User: How can a small protein grip a site that combines an exposed strand edge, which needs hydrogen-bond partners, with greasy side chains bordered by charges? The target is a protein from Aquificota annotated as "methylase involved in ubiquinone/menaquinone biosynthesis-like".

Target: MNQLEVFKSQEADRWFERNRESLKPKDDVIVWLLDTYGLLNEKSSVLEVGASNGYRLARLHEKYACRCVAVEPSQKAVEDGKKSFPFLEFYPTTAEEMDFSEEFDLIIVNSVFHWIDRKNLFKVVANIDKALKEGGALVIGDFQLPVLLKNPYHHVQEEVYTYKQPYKEMFLSSGLYLELASFCYNHDTKEFKEINLANLFCVSLLRKQELYLRQDKVL

Starting 67-residue minibinder: RRRRRDRRGRDEYAEARFNFYRNGRLVDEFEIYFYRDDDDDDDLANLTVEELLRRIRPLLISMARRA

Computed backbone of the complex, before any changes:
């Protein structure tokens, strides 16, 4: 069973059940960042990939009355989200299988990339990029290390890994994204102290914008 | 509060960066650097991420408004 199927059939629901009591609407660091940059209003369309029960989207809808769309493979999370937050749109699918085109002003991808099978990584990047409007924003929260590490994932029986790498760079190096903000902290303590490769977590805010200059205009 | 002193990365462990653009050009930025061997009395390094962001938000909003 490949890593995508392990996640879809087992871990997505298990992760939701382990964490459900903490999945409530609040002003977390991502919501704070969006407020600070003034990116959203009632005409905005927002996608969260791996949204669980939609708790963050629910907070954004409370604040902005914007269209909020959740992509989440966990049947249990989607079921809870539909009951708790009936004003959200839920798609019970994966980052690998979603199919949106130039629909969203903001896409949030928090704690998703480290789980993606590397064989599907470019497909997920392409799906996210395709779904995002020109001038739209992308939030990536993950273990964004300057080195490439993988760790065996002990919550399942199958041999699967979580991956740490500089995920924002896959977008920035394309010449199609500009970095608006990035901050890193100790994921375990939520502090800026005692950071190491095991706990480094970064939240990055990017804007989709073509950055190429015409060579015949600048040289 | 502190800007990067050494680009080799030996002293720097993490950063927070906020950029502000007007007409596609960078017009302002705010950066905080946290150093592995920094002194332990650094008040900003002892804050949680939420506490730090709350403290600097008025400054960041002011910078965004000027951009």
């Amino acid at each position: 069973m490949n890593q995508l199927e392990v996640f879809k059939s087992q871990e997505a629901d298990r992760w939701f059940e382990r964490n459900r009591e903490s999945l409530k609407p609040k002003d977390d660091v991502i919501v704070w960042l969006l407020d600070t940059y003034g990116l959203l209003n009632e005409k905005s369309s927002v996608l969260e990939v791996g949204a669980s029960n939609g708790y963050r989207l629910a907070r954004l809808h409370e604040k902005y009355a914007c269209r909020c769309v959740a992509v989440e493979p966990s049947q249990k999370a989607v079921e809870d989200g539909k009951k708790s937050f009936p004003f959200l749109e839920f798609y019970p699918t994966t980052a690998e299988e979603m199919d949106f085109s130039e629909e969203f002003d903001l896409i949030i991808v928090n704690s998703v990339f480290h789980w993606i099978d590397r064989k599907n990584l470019f497909k997920v990047v392409a799906n996210i990029d395709k779904a995002l409007k020109e001038g739209g924003a992308l939030v990536i929260g993950d273990f964004q290390l300057p080195v490439l590490l993988k760790n065996p994932y002990h919550h399942v029986q199958e041999e699967v890994y979580t991956y740490k790498q500089p995920y924002k760079e896959m977008f920035l190096s394309s010449g199609l994204y500009l970095e608006l903000a990035s901050f890193c902290y100790n994921h375990d303590t939520k502090e800026f102290k005692e950071i190491n490769l095991a706990n480094l977590f970064c939240v990055s805010l990017l804007r989709k914008q073509e950055l190429y200059l015409r060579q015949d205009k600048v040289l | 509060r502190r800007r990067r002193r050494d680009r080799r990365g030996r002293d720097e462990y993490a950063e927070a960066r906020f950029n502000f653009y007007r007409n596609g050009r960078l017009v302002d930025e705010f950066e905080i650097y946290f150093y592995r061997d920094d002194d332990d009395d650094d008040d900003l390094a002892n804050l949680t991420v939420e506490e730090l962001l709350r403290r600097i938000r008025p400054l960041l909003i002011s910078m965004a408004r000027r951009a």

Advisor: The binder's first strand pairs with the backbone of target Leu180, Ser182 and Cys184, while its helix lies against target Val29, Trp32 and Thr36. All structures and binding effects here are computed, and however believable, none has been measured.

User: What does a step with R17T and F20M do?

Advisor: Predicted affinity falls sharply. In the binder's first strand, Arg17 makes a backbone hydrogen bond with target Ser182, and Phe20 rests on target Tyr37. The variant cannot be placed reliably, and neither mutation can be singled out. The start remains the best design so far.

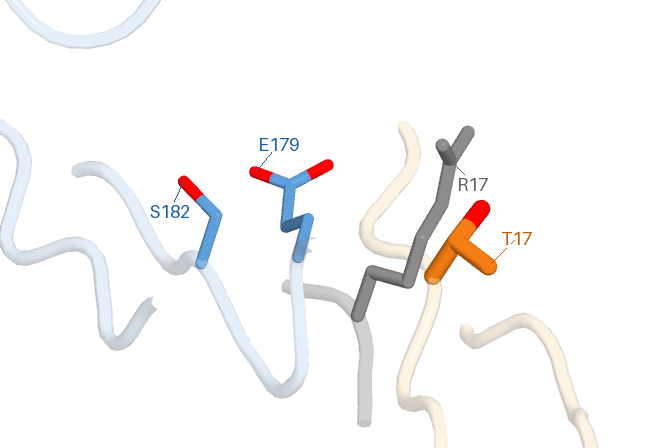
R17T overlaid on the earlier pose near target Glu179 and Ser182, with the old side chain gray, the new one orange and target residues blue. In every panel, a dashed line is a polar contact in that particular model; the text counts only contacts that most of the models share.

User: What about Y13M, N46D and I61T?

Advisor: Together they are predicted to be neutral and are not kept. Binder loop residue 13 shifts from target Ile195 to Lys193, and Asp46 turns a hydrogen bond with that lysine into a salt bridge. On the helix, Thr61 only grazes target Thr36, where isoleucine packed. Gains and losses may cancel.

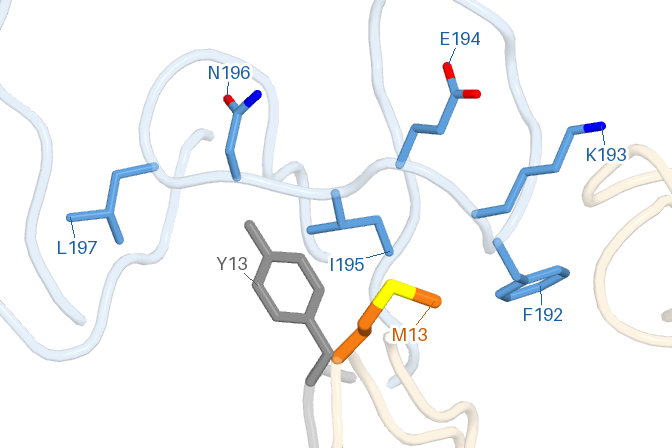
Y13M beside target Lys193 and Ile195.

User: And N19L alone?

Advisor: Predicted affinity holds level, so Asn19 stays. Leucine loses a hydrogen bond to the backbone of target Glu179 but preserves the strand pairing with target Leu180, suggesting that the backbone matters more here than the side-chain amide.

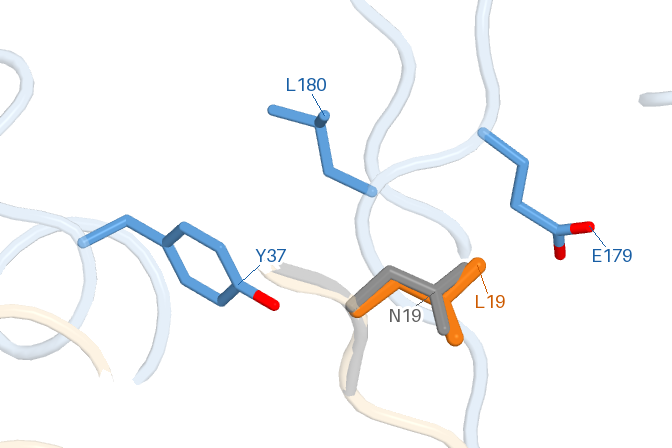
N19L with target Tyr37, Glu179 and Leu180.

User: How do A16I, A45E and L47Y fare?

Advisor: They are predicted to be deleterious and are dropped. Binder Ala16 sits on target Phe183, while loop residues Ala45 and Leu47 skim the target loop around Phe192. All three grow, so crowding is possible, but there is no trustworthy pose to show it.

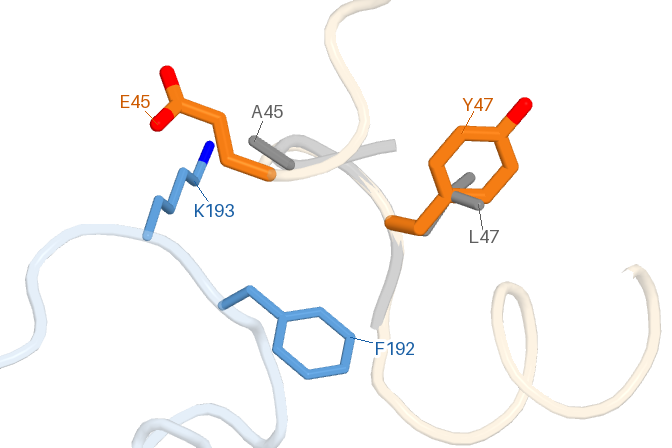
A45E and L47Y near target Phe192 and Lys193.

User: What happens with E12H, A16V and R54E?

Advisor: Predicted affinity rises, making this the best design so far. Binder Val16, well suited to a strand, keeps the contact with target Phe183 and also reaches Phe192. On the helix, Glu54 hydrogen-bonds to target Trp32, which arginine hardly touched. Binder loop residue 12 has no stable contact either way. Both new interactions could contribute.

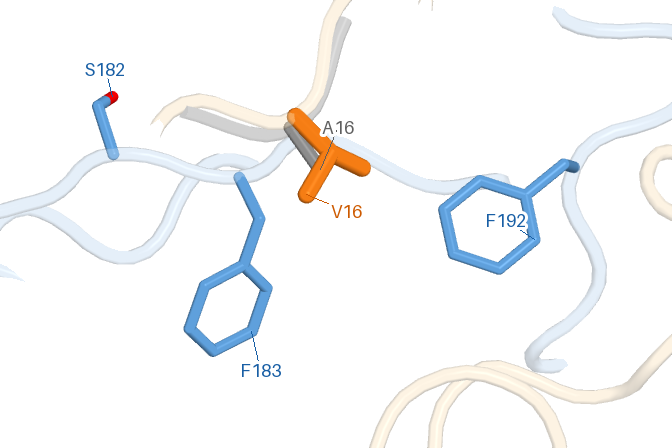
A16V with target Ser182, Phe183 and Phe192.

User: Building on that, what of F18L, E50R and R57Y?

Advisor: The set is predicted to be strongly deleterious and is discarded. Binder Phe18 nestles among target Trp32, Leu33, Tyr37 and Ala181. From the helix, Arg57 leans on target Trp32 and Glu50 brushes target Val29. Leucine may underfill the space at position 18, but the variant's placement is too uncertain to tell.

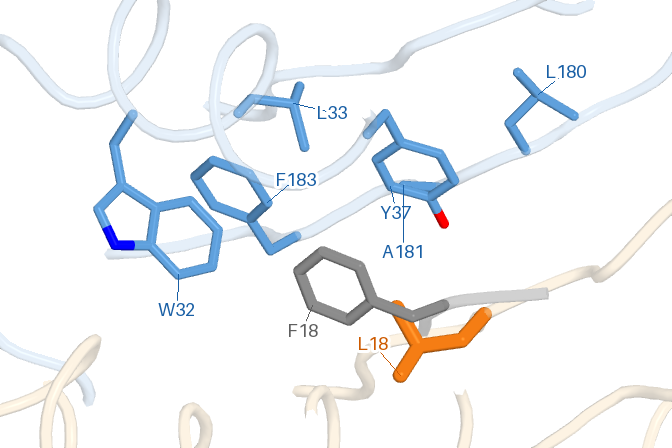
F18L overlaid on the earlier pose among target Trp32, Leu33, Tyr37 and Ala181.

User: What does F34N do?

Advisor: Predicted affinity drops steeply, so Phe34 stays. This ring on the binder's second strand lies against target Phe192. No dependable pose emerges, but a small polar amide is probably a poor substitute for aromatic packing.

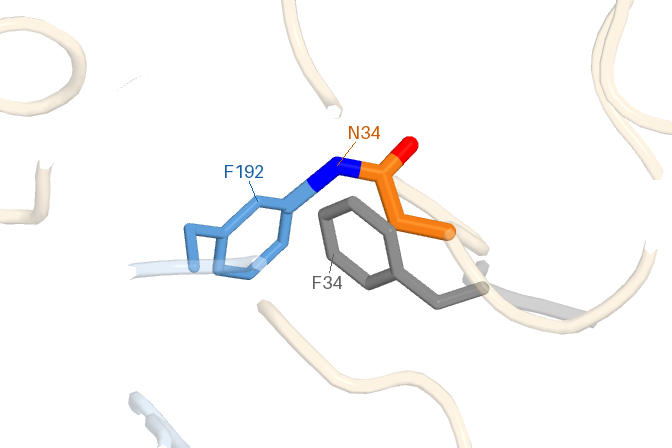
F34N beside target Phe192.

User: And T48I?

Advisor: It is predicted to be highly deleterious and is left out. Binder loop residue Thr48 only skims target Lys190, Glu191 and Phe192, and the variant has no reliable placement, so the contacts don't explain the loss. The hydroxyl might help shape the loop.

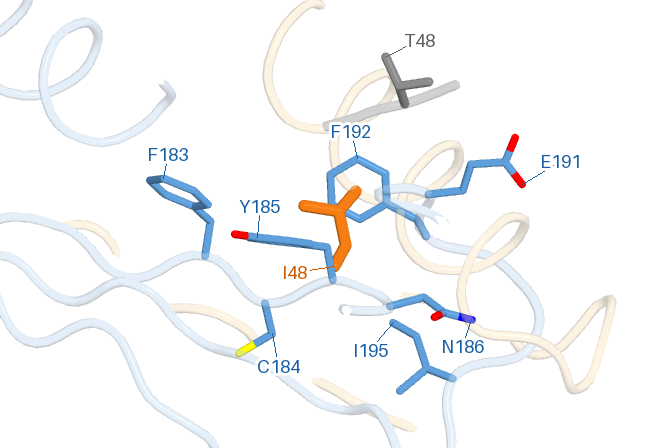
T48I overlaid on the earlier pose near target Tyr185, Glu191 and Phe192.

User: How about F18W with F34V?

Advisor: A large fall in predicted affinity rules the pair out. Tryptophan may be too bulky for binder Phe18's place between target Trp32 and Tyr37, and valine too short to cover target Phe192. Without a credible pose, both ideas remain guesses.

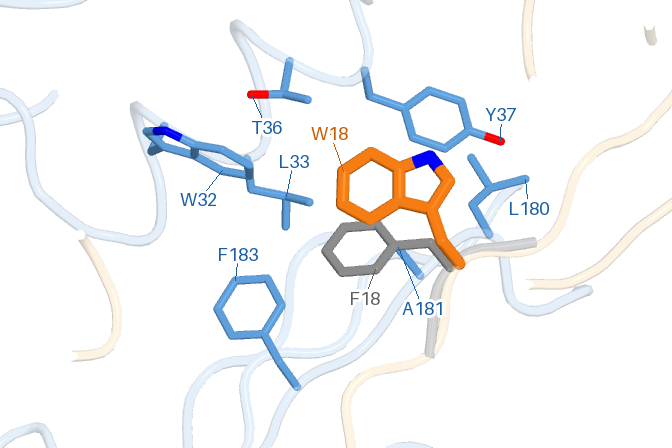
F18W among target Trp32, Leu33, Tyr37 and Phe183.

User: What comes of L47I and R57Y?

Advisor: Predicted affinity falls a long way, and neither is kept. Binder Leu47 lightly touches the target loop around Glu191, while Arg57 lies on target Trp32; their replacements cannot be placed with confidence. R57Y has now appeared in two heavy losses, though never alone.

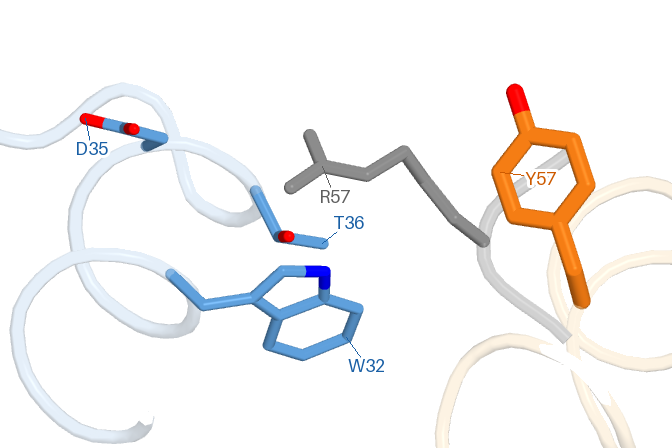
R57Y overlaid on the earlier pose by target Trp32, Asp35 and Thr36.

User: And Y13F, Y21W and T48Y?

Advisor: This step is predicted to be deleterious and is set aside. Lacking its hydroxyl, binder residue 13 loses a hydrogen bond to the backbone of target Phe192, and it also leaves target Ile195. Binder Trp21 keeps target Leu178 but loses Leu180. Binder Tyr48 gains packing against target Lys190 and Glu191, apparently too little to compensate.

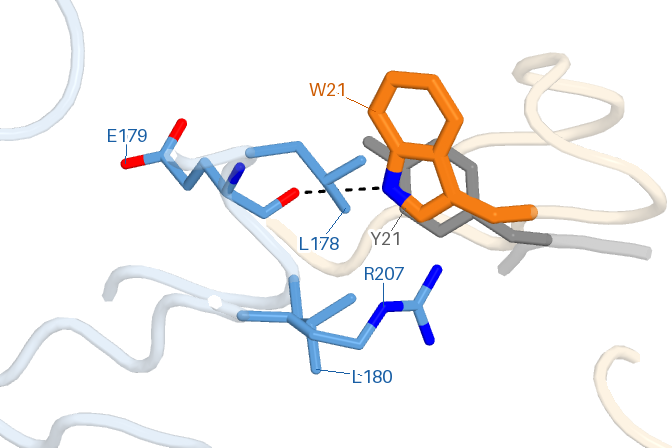
Y21W with target Leu178, Glu179, Leu180 and Arg207.

User: What does R36P do?

Advisor: It is predicted to be beneficial and is carried forward. Binder Arg36 has no lasting target contact, and proline just grazes target Ile195. Elsewhere, binder His12 gains packing on target Leu197 while some other contacts lapse. Proline may stiffen its loop, since the contacts alone give no clear reason.

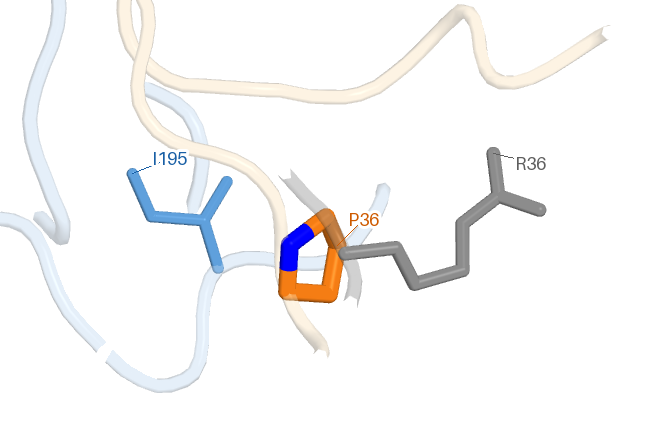
R36P near target Ile195.

User: How does A14H fare?

Advisor: Predicted affinity falls, so Ala14 stays. On the binder's first strand, alanine touches target Phe192, whereas histidine meets target Cys184, Ile195 and Leu200, and binder His12 leaves target Leu197. The larger, more polar ring may fit this nonpolar spot poorly despite touching more of it.

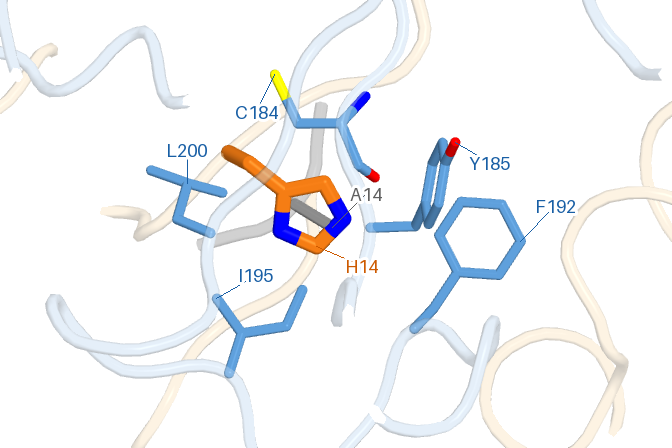
A14H among target Cys184, Phe192, Ile195 and Leu200.

User: What about T48I together with R57M?

Advisor: They are predicted to be severely deleterious and are dropped. No convincing pose shows what becomes of binder Arg57's packing on target Trp32. T48I alone already gave a large loss, so this says little about methionine.

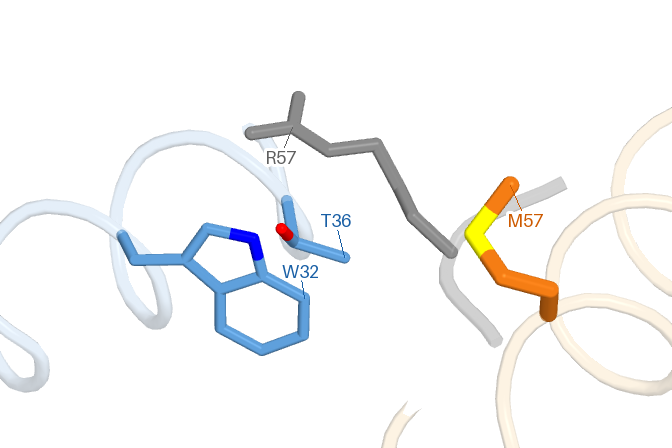
R57M overlaid on the earlier pose beside target Trp32 and Thr36.

User: And R1M with E50L?

Advisor: Predicted affinity rises, and both join the best design so far. Where binder Glu50 hardly reached target Val29, leucine packs against both Val29 and Trp32. Binder residue 1 makes no steady contact in either form, so the hydrophobic match on the helix is the likelier cause.

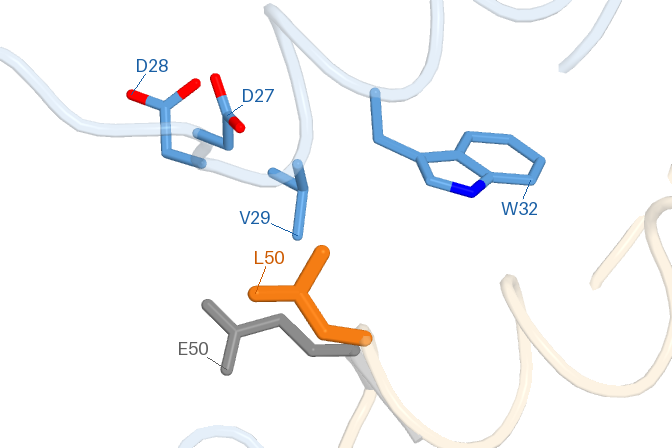
E50L with target Asp27, Asp28, Val29 and Trp32.

User: What do A45D and L53A do?

Advisor: The pair is predicted to be neutral and is not adopted. Binder Ala53 still touches target Trp32 and Phe183, as leucine did, while Asp45 sits more closely against target Phe192 and Lys193. Closer loop contact may offset the smaller helix side chain.

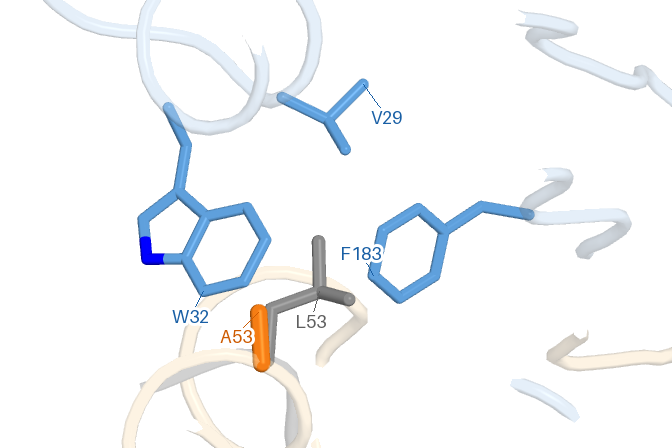
L53A near target Val29, Trp32 and Phe183.

User: How about E15S and L60I?

Advisor: They are predicted to be beneficial and are kept. Binder Ser15 retains glutamate's backbone bond to target Cys184, and its neighbor Ala14 gains packing on target Phe192 and Ile195. On the helix, Ile60 gives up a faint contact with target Trp32. The strand may settle better, although binder Arg17 now approaches the like charge of target Lys168.

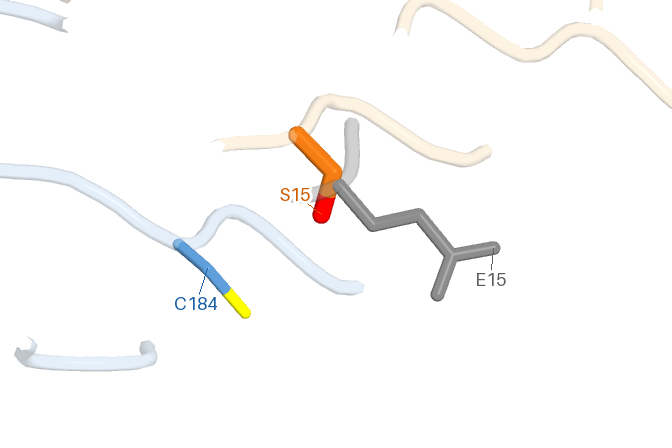
E15S beside target Cys184.

User: Which design is best overall?

Advisor: The one carrying R1M, E12H, E15S, A16V, R36P, E50L, R54E and L60I. Its predicted affinity is far above the start's, and its interface is modelled with confidence.

Final design: MRRRRDRRGRDHYASVRFNFYRNGRLVDEFEIYFYPDDDDDDDLANLTVLELLERIRPLIISMARRA

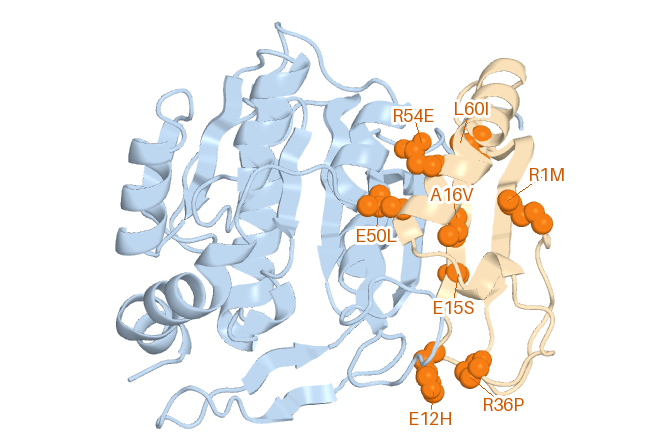
The whole final complex, with the target pale blue, the binder pale orange and side chains that differ from the start as orange spheres.

User: So what does this target want from a binder?

Advisor: The predictions favor a strand whose backbone at binder positions 15, 17 and 19 pairs with target Cys184, Ser182 and Leu180. Along it they favor nonpolar side chains of fitting size: alanine at 14, valine at 16 against target Phe183 and Phe192, and phenylalanine at 18 between target Trp32 and Tyr37. Binder Tyr21 covers target Leu178 and Leu180, and binder Phe34 covers target Phe192.

On the binder helix, hydrophobic residues at 49, 50, 52 and 53 meet the surface formed by target Val29, Trp32, Phe183 and Phe192, while Glu54 and Arg57 hydrogen-bond to target Trp32 and Thr36, respectively. In the binder loops, Pro36 and Thr48 are favored despite scant contact.

The predictions argue against histidine at binder position 14, asparagine at 34 and isoleucine at 48. Replacing binder Phe18 or Arg57 also looks risky, though that evidence comes only from combined mutations.